The binder covers a mostly helical surface on a DUF6262 family protein from Streptomyces. One part of this surface is a long helix, along which leucine, isoleucine and valine side chains lie among charged ones. The other is an arginine-rich patch that also presents a tyrosine and a histidine.

Target sequence: MNGAKHLTDARHQDSERRRAKVLAALDQLSASGADISVSVVSRAAGVHRSLIYRHPDLHAAITTRAAEPQINTAAGPSASKQSLLVDIANLTDRVRRQDTHIRYLEQRLGETLRAVP

The binder is a minibinder of 64 residues in three helices.

Starting sequence: SESLTDRADRALAAGDGREASRLALEAAQRILRNNPHGFSEDDDISLMMIRDNLKEAAAIRRAQ

In silico complex, binder last:
Amino acid sequence: MNGAKHLTDARHQDSERRRAKVLAALDQLSASGADISVSVVSRAAGVHRSLIYRHPDLHAAITTRAAEPQINTAAGPSASKQSLLVDIANLTDRVRRQDTHIRYLEQRLGETLRAVP
Amino acid sequence: SESLTDRADRALAAGDGREASRLALEAAQRILRNNPHGFSEDDDISLMMIRDNLKEAAAIRRAQ
């Protein structure tokens, strides 16, 4: 009986240590005036980025202190899957339009240079 | 092994917005293809990372 509870307690303690490491790294980076981002904080804390995204309070704490001066209140209730998928679809379309426009301009430049004697 | 979103994050650090977008879009396509039964919590986390990769990639490319 105790073995299963003991393992569960160890996982809770380990999760609390990792969260504490993230908050400590955030405070140290803030105090030193370093640039703040999820990537910078995760590397300083020695944790993978997914831990931060998995804990919305950590993610919010980091984005609030990042170089962007906006308040982290634009998201309403926990971002719905539908809202997230819409954001990705919009960004996908933007990226594809950027790629298509660049390829078109490169093709036109090549045709124009060959046509000019 | 290193995930597509981790590779996209490295491409962003190198200023390569085109490669970061390619990797992030591949990661998104894999999640959409592989989820006929709904998204897991890990899929939701990955989609958040993908969105942030695409946003930063678009910003880098706009500045170029």

At the start, the binder's third helix supplies most of the interface. Its Leu47, Arg51, Leu54 and Arg61 follow the target's long helix from Leu84 to Asp99, while its Ile45, Met48 and Met49 gather around target Tyr53. The binder's second helix also meets the long helix, and its first reaches target His48 and Arg49. Every structure and binding outcome described here is computed, not measured.

Each mutant is built from, and compared with, the running best, which is initially the starting design. All mutations are in the binder.

## Mutant 1: L25P and R51L

The pair L25P and R51L seems not to matter for predicted binding. In the second helix, proline rests against target Thr92 as leucine does, although proline generally strains a helix. At position 51, leucine gives up arginine's salt bridge to target Asp87 and its contact with Leu84, but packs against Asp87, Ile88 and Leu91. The new packing may offset the lost charge pair, though the two mutations cannot be judged separately. Neither is kept.

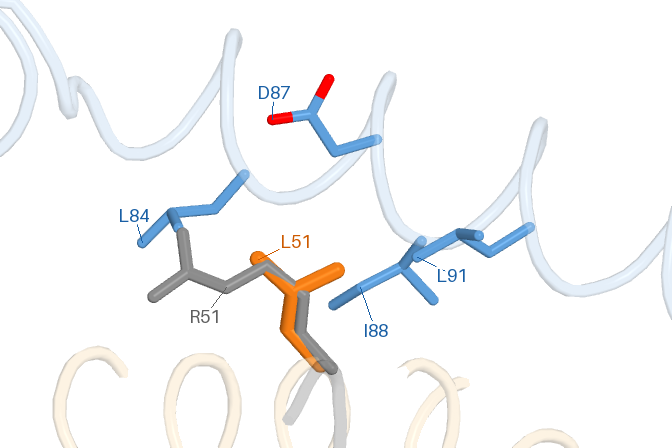
R51L, with the old side chain in gray, the new one in orange, and target Leu84, Asp87, Ile88 and Leu91 in blue. The close-ups each come from a single predicted structure, whose polar contacts are dashed; the discussion ignores those that don't recur across predictions.

## Mutant 2: L47M

With L47M, predicted binding holds steady. Binder Leu47 lies against target Leu84 and Ile88, and methionine covers the same pair. Both side chains are nonpolar and similar in volume, which probably explains why this patch accepts either. Leucine stays.

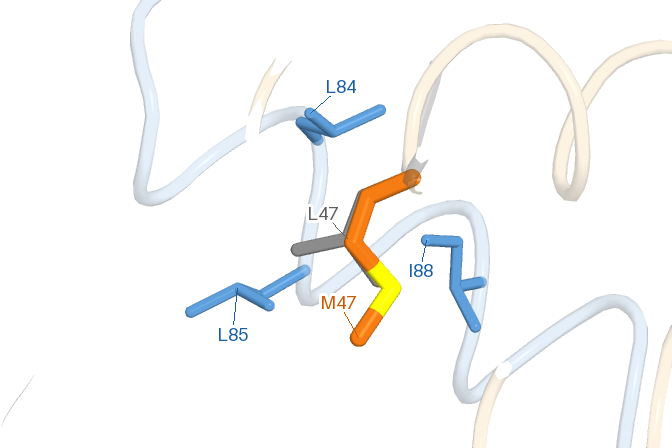
L47M beside target Leu84, Leu85 and Ile88.

## Mutant 3: S21D and L47Q

Against the running best, S21D with L47Q is predicted to be weaker. The mutant cannot be placed reliably on the target, so only the old contacts offer clues. Binder Ser21 touches target Val95, and binder Leu47 touches target Leu84 and Ile88. Both mutations raise polarity opposite nonpolar side chains, so either could be responsible. Both are dropped.

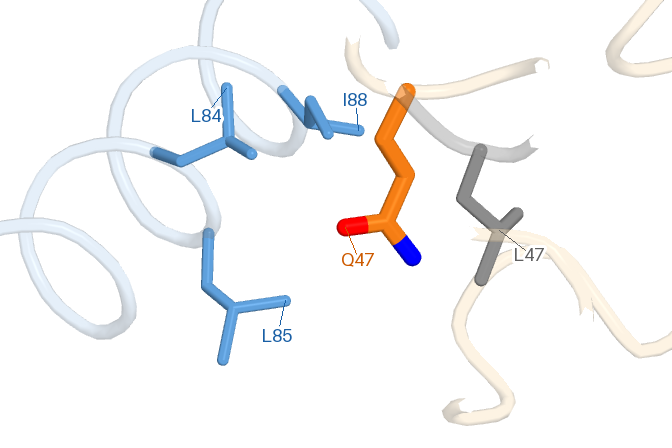
L47Q with target Leu84, Leu85 and Ile88.

## Mutant 4: E41A

E41A appears to make no difference to modelled binding. Glu41, in the loop before the binder's third helix, only grazes target Arg54, and alanine makes no lasting contact. Elsewhere, binder Asn53 gains a hydrogen bond to target Arg49, and binder Arg18 leaves target Ile102. The glutamate seems to contribute little here, and the starting design remains the running best.

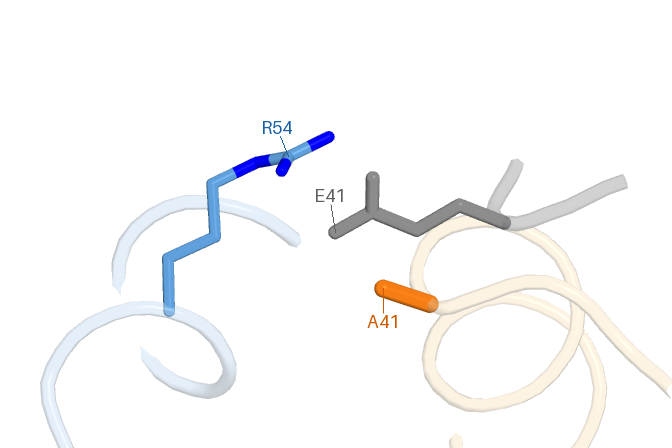
E41A near target Arg54.

## Mutant 5: D43P and A58L

With D43P and A58L, predicted binding improves, and both are carried forward. Binder Ala58 scarcely reaches target Arg94 and Gln98, whereas leucine settles among Leu91, Arg94, Val95 and Gln98. Binder Ile50 and Leu54 also come to pack against target Ile88, although the binder's loop loses contacts with target Leu85 and Arg54.

Position 43, at the start of the third helix, has no stable target contact before or after, but proline often suits a helix's first turn. Filling the space at 58 is the more direct explanation for the gain, yet no mutant separates the two.

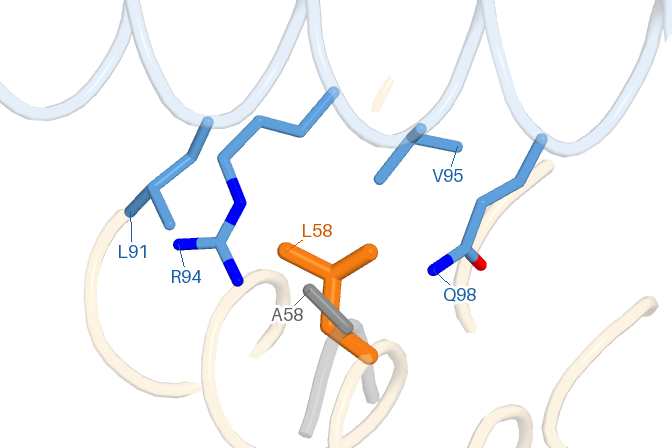
A58L among target Leu91, Arg94, Val95 and Gln98.

## Mutant 6: L47V and R61E

Compared with the running best, L47V with R61E is predicted to be far weaker, and no dependable bound arrangement emerges. In the running best, Leu47 packs against target Lys81, Leu84, Leu85 and Ile88, while binder Arg61 forms a hydrogen bond with target Gln98 and a salt bridge with Asp99. Valine shortens the first side chain and glutamate reverses the charge of the second, plausibly loosening both ends of the third helix. The pair is discarded.

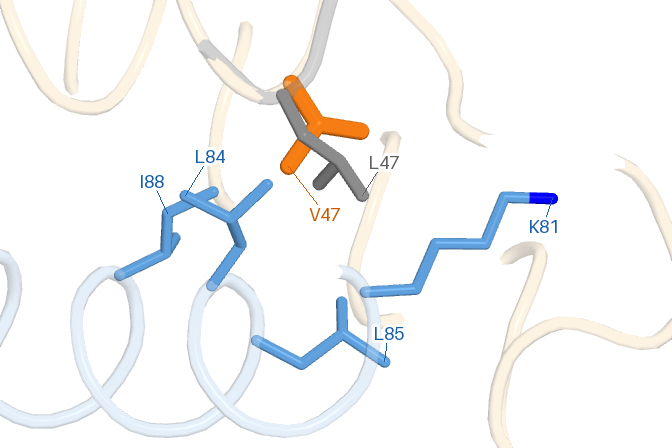
L47V facing target Lys81, Leu84, Leu85 and Ile88.

## Mutant 7: R61E

R61E alone seems to hurt predicted binding. The salt bridge to target Asp99 and the hydrogen bond to Gln98 both disappear, leaving glutamate just brushing Gln98. A negative charge is probably unwelcome near that aspartate. The loss is smaller than in the double mutant, which implies that L47V adds to the damage there. Binder Arg61 is retained.

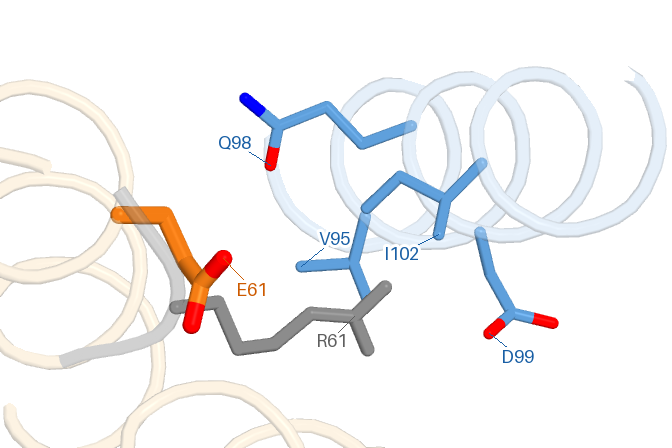
R61E with target Val95, Gln98, Asp99 and Ile102.

## Mutant 8: R62D

With R62D, computed binding strengthens. Binder Arg62 holds a positive charge close to target Arg94. Aspartate replaces this likely repulsion with a salt bridge to Arg94 and adds a hydrogen bond to target Gln98. Charge reversals at neighbouring positions 61 and 62 thus have opposite effects, apparently because they face target residues of opposite sign. R62D joins the running best.

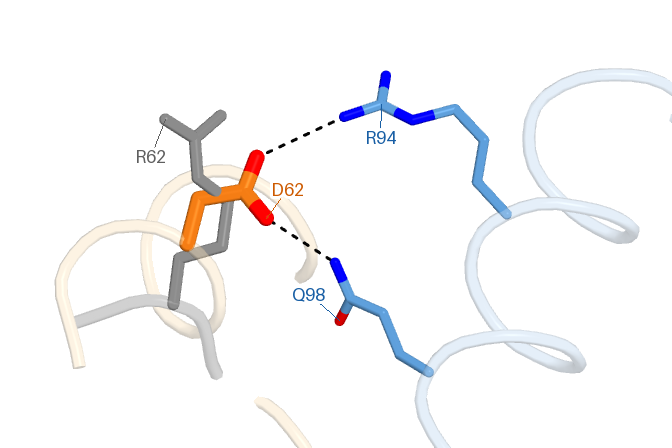
R62D beside target Arg94 and Gln98.

## Mutant 9: Q29A and E41P

Set against the running best, Q29A with E41P is predicted to be equivalent. Gln29, in the binder's second helix, loses a marginal contact with target Arg96. Binder Glu41 by now packs against target Ser50 and pairs with Arg54, and proline does neither. That this carries no evident cost suggests that a salt bridge from this loop is worth little. Neither mutation is adopted.

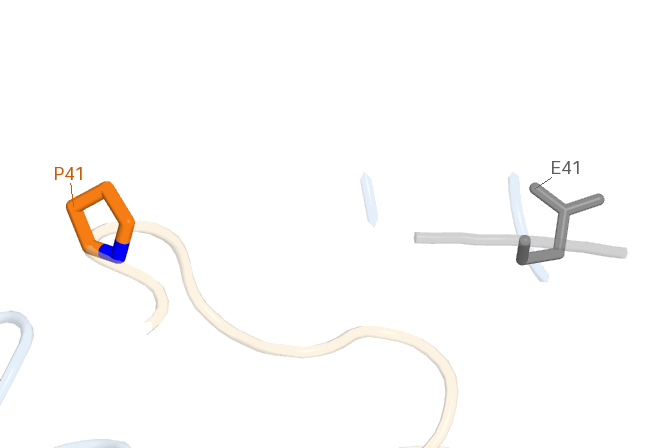
E41P, with the old binder laid onto the new pose and no target residue near enough to draw.

## Mutant 10: L47E

L47E seems to hurt predicted binding severely, and the mutant has no trustworthy position on the target. The leucine it replaces sits among target Leu84, Leu85, Ile88 and Lys81. Glutamate might in principle pair with the lysine, but stripping water from a carboxylate in such nonpolar surroundings probably costs much more than that would repay. Leucine is kept.

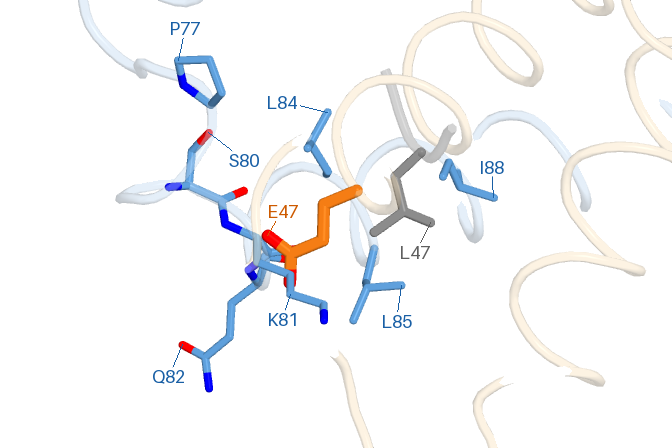
L47E laid onto the earlier design's pose, with target residues including Lys81, Leu84, Leu85 and Ile88.

## Mutant 11: L47V

With L47V alone, predicted binding weakens. Valine keeps the contact with target Leu84 but no longer reaches Lys81, Leu85 or Ile88. Binder Phe39 and Pro43 pick up target Leu85 and Lys81, evidently without making up the difference. Valine is nonpolar, but it is shorter than leucine or methionine and less suited to a helix, so position 47 appears to need reach as well as hydrophobicity. The mutation is dropped.

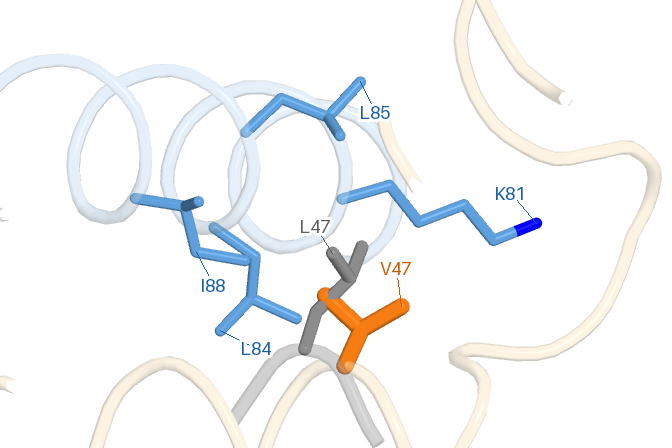
L47V with target Lys81, Leu84, Leu85 and Ile88.

## Mutant 12: R51Q and N53M

Relative to the running best, R51Q with N53M is equivalent in modelled binding. Glutamine at 51 preserves arginine's packing against target Leu84 and Ile88 and forms a hydrogen bond with Asp87. Nearby in the third helix, methionine at 53 lies against target Arg49, which asparagine hardly reaches. These added contacts bring no net gain, and the running best is unchanged.

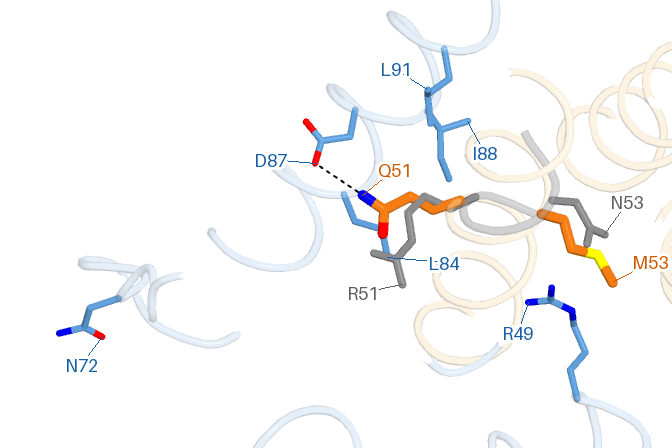
R51Q and N53M, with target residues including Arg49, Leu84, Asp87 and Ile88.

## Mutant 13: R51A and N53M

R51A with N53M seems to leave predicted binding unaffected. Methionine again meets target Arg49, while alanine at 51 touches only target Ile88. This mutant differs from the previous one only at position 51, so a long side chain there appears dispensable, at least alongside binder Met53. Neither mutation is carried forward.

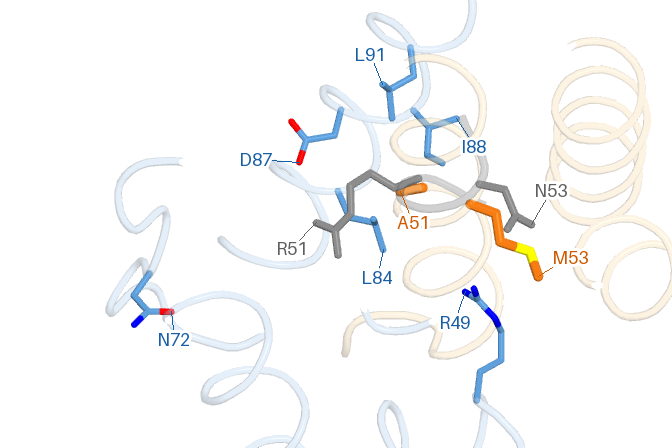
R51A and N53M, with target residues including Arg49, Leu84, Asp87 and Ile88.

## Mutant 14: M48Y and R51L

With M48Y and R51L, expected binding stays level. Tyrosine at 48 retains methionine's contacts with target Tyr53 and Leu84 and extends to His59, Gly76 and Pro77, forming hydrogen bonds to the backbone of the last two. Leucine at 51 keeps target Ile88 and exchanges Leu84 for Asp87 and Leu91. There is evidently room for an aromatic ring, but the wider footprint yields no advantage in this pairing, which is set aside.

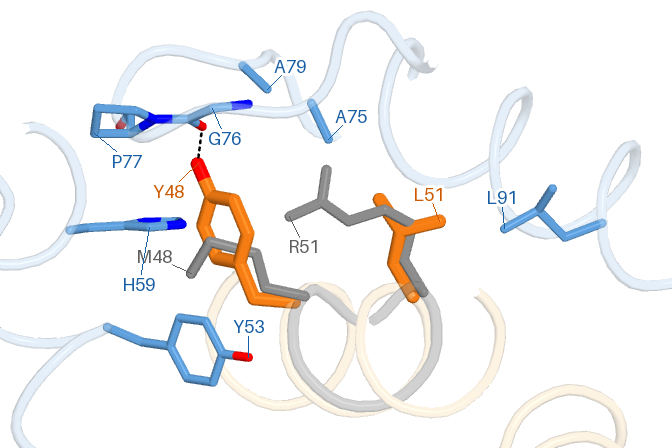
M48Y and R51L, with target residues including Tyr53, His59, Gly76, Pro77 and Leu91.

## Mutant 15: R18V

R18V and the running best are predicted to bind about equally. Arg18, in the binder's second helix, packs against target Ile102 and forms a salt bridge with Glu106, whereas valine has no persistent partner. These contacts lie at the end of the covered surface, where competing water may make them cheap to lose. Arginine stays.

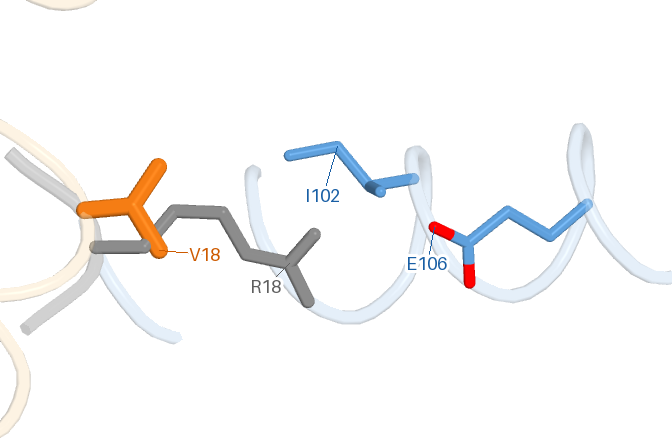
R18V near target Ile102 and Glu106.

## Mutant 16: A13L and D42E

A13L with D42E seems not to matter for computed binding. In the binder's first helix, Ala13 packs against target Arg43, yet the larger leucine only skims Arg43 and Ser39. Neighbouring contacts rearrange, with binder Asp6 gaining a salt bridge to target Arg49 and binder Asp9 replacing Glu56 as a hydrogen-bond partner of target Ser39. Loop position 42 holds no steady contact with either acid. Neither mutation is kept.

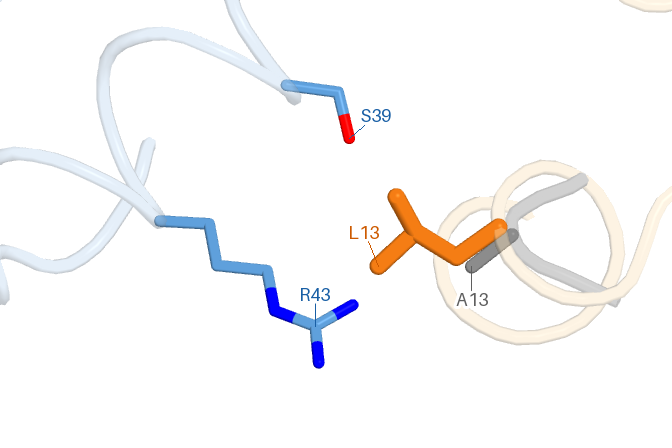
A13L beside target Ser39 and Arg43.

## Mutant 17: T5I and L12A

With T5I and L12A, predicted binding improves, and this mutant becomes the running best. Both positions lie in the first helix, and neither original residue touches the target consistently. Isoleucine now brushes target Arg49 and alanine brushes target Arg43, while binder Asp9 gains a backbone hydrogen bond with that same Arg43. The helix may sit better against the arginine-rich patch, but such light contacts explain the gain only in part, and neither mutation can be credited alone.

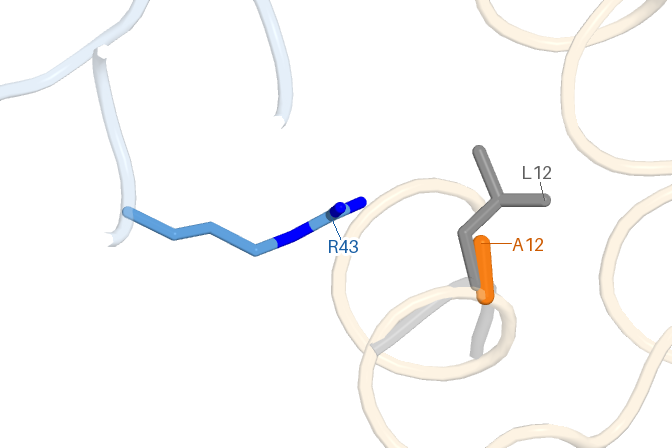
L12A next to target Arg43.

## Mutant 18: I5E and L54I

Against the running best, I5E with L54I is predicted to be much weaker. Glutamate at 5 loses the faint contact with target Arg49. In the third helix, Leu54 spans target Ile88 and Leu91, but isoleucine reaches only Leu91. Branching closer to the backbone may fit this site poorly, although the modest contact changes do not account for so large a drop, and either mutation could contribute. Both are rejected.

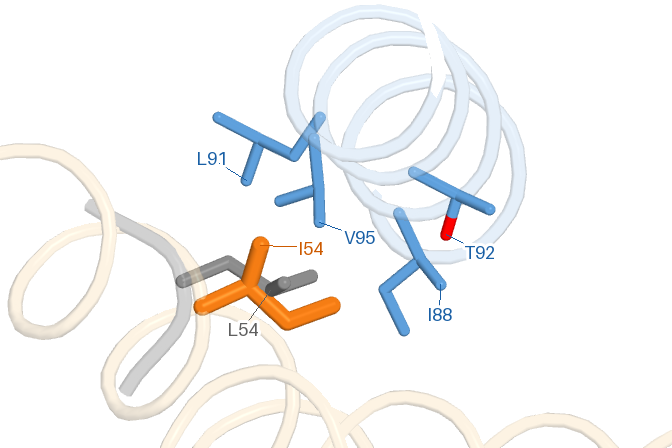
L54I facing target Ile88, Leu91, Thr92 and Val95.

## Mutant 19: R51K

R51K seems to hurt modelled binding. Lysine keeps the positive charge, the packing against target Leu84 and Ile88, and the salt bridge that arginine makes with target Asp87 in the running best. The contacts do not explain the loss, particularly since leucine, glutamine and alanine are tolerated here in earlier double mutants. Arginine remains.

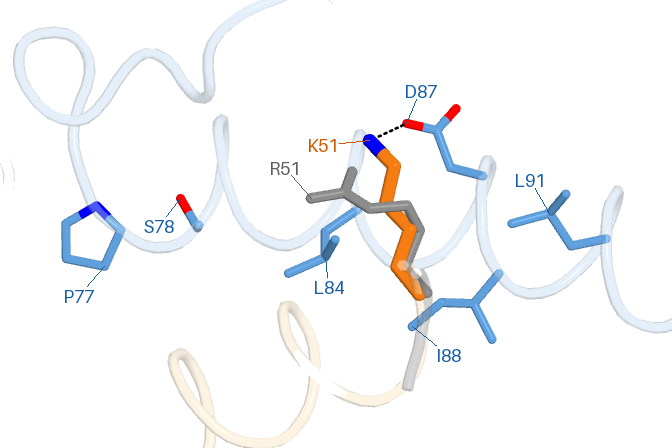
R51K, with target residues including Leu84, Asp87, Ile88 and Leu91.

## The resulting design

The best design overall is mutant 17, which carries T5I, L12A, D43P, A58L and R62D. It is predicted to bind far better than the starting design, and its interface is modelled with confidence.

Final sequence: SESLIDRADRAAAAGDGREASRLALEAAQRILRNNPHGFSEDPDISLMMIRDNLKEALAIRDAQ

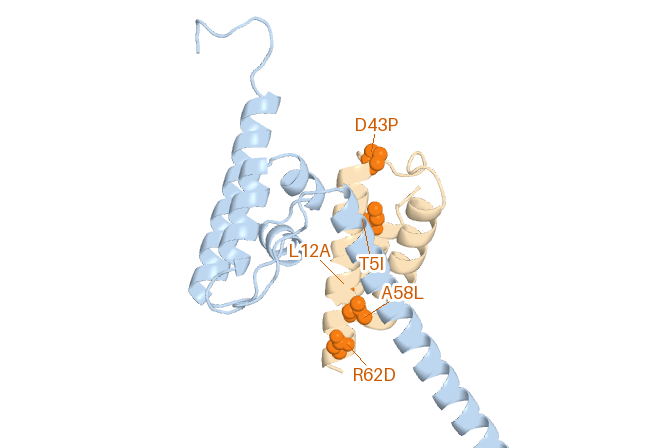
The whole final complex, with the target in pale blue, the binder in pale orange, and side chains that differ from the start as orange spheres.

The predictions favor a binder whose third helix lays nonpolar side chains along the target's long helix. Position 47 is the clearest case, calling for leucine or methionine against target Leu84 and Ile88. Leucines at 54 and 58 continue the strip to target Leu91 and Val95, though the evidence for each comes from paired mutations, as does that for binder Ile5, Ala12 and Pro43. Binder Ile45, Met48 and Met49 cover target Tyr53, and binder Asp9 and Glu56 supply acids to the arginine-rich patch.

The favored charges are positive at 61, opposite target Asp99, and negative at 62, opposite target Arg94, while the salt bridges from positions 18 and 41 appear optional. The predictions argue against valine or glutamate at 47, glutamate at 61 and lysine at 51, and against the combinations S21D with L47Q and I5E with L54I.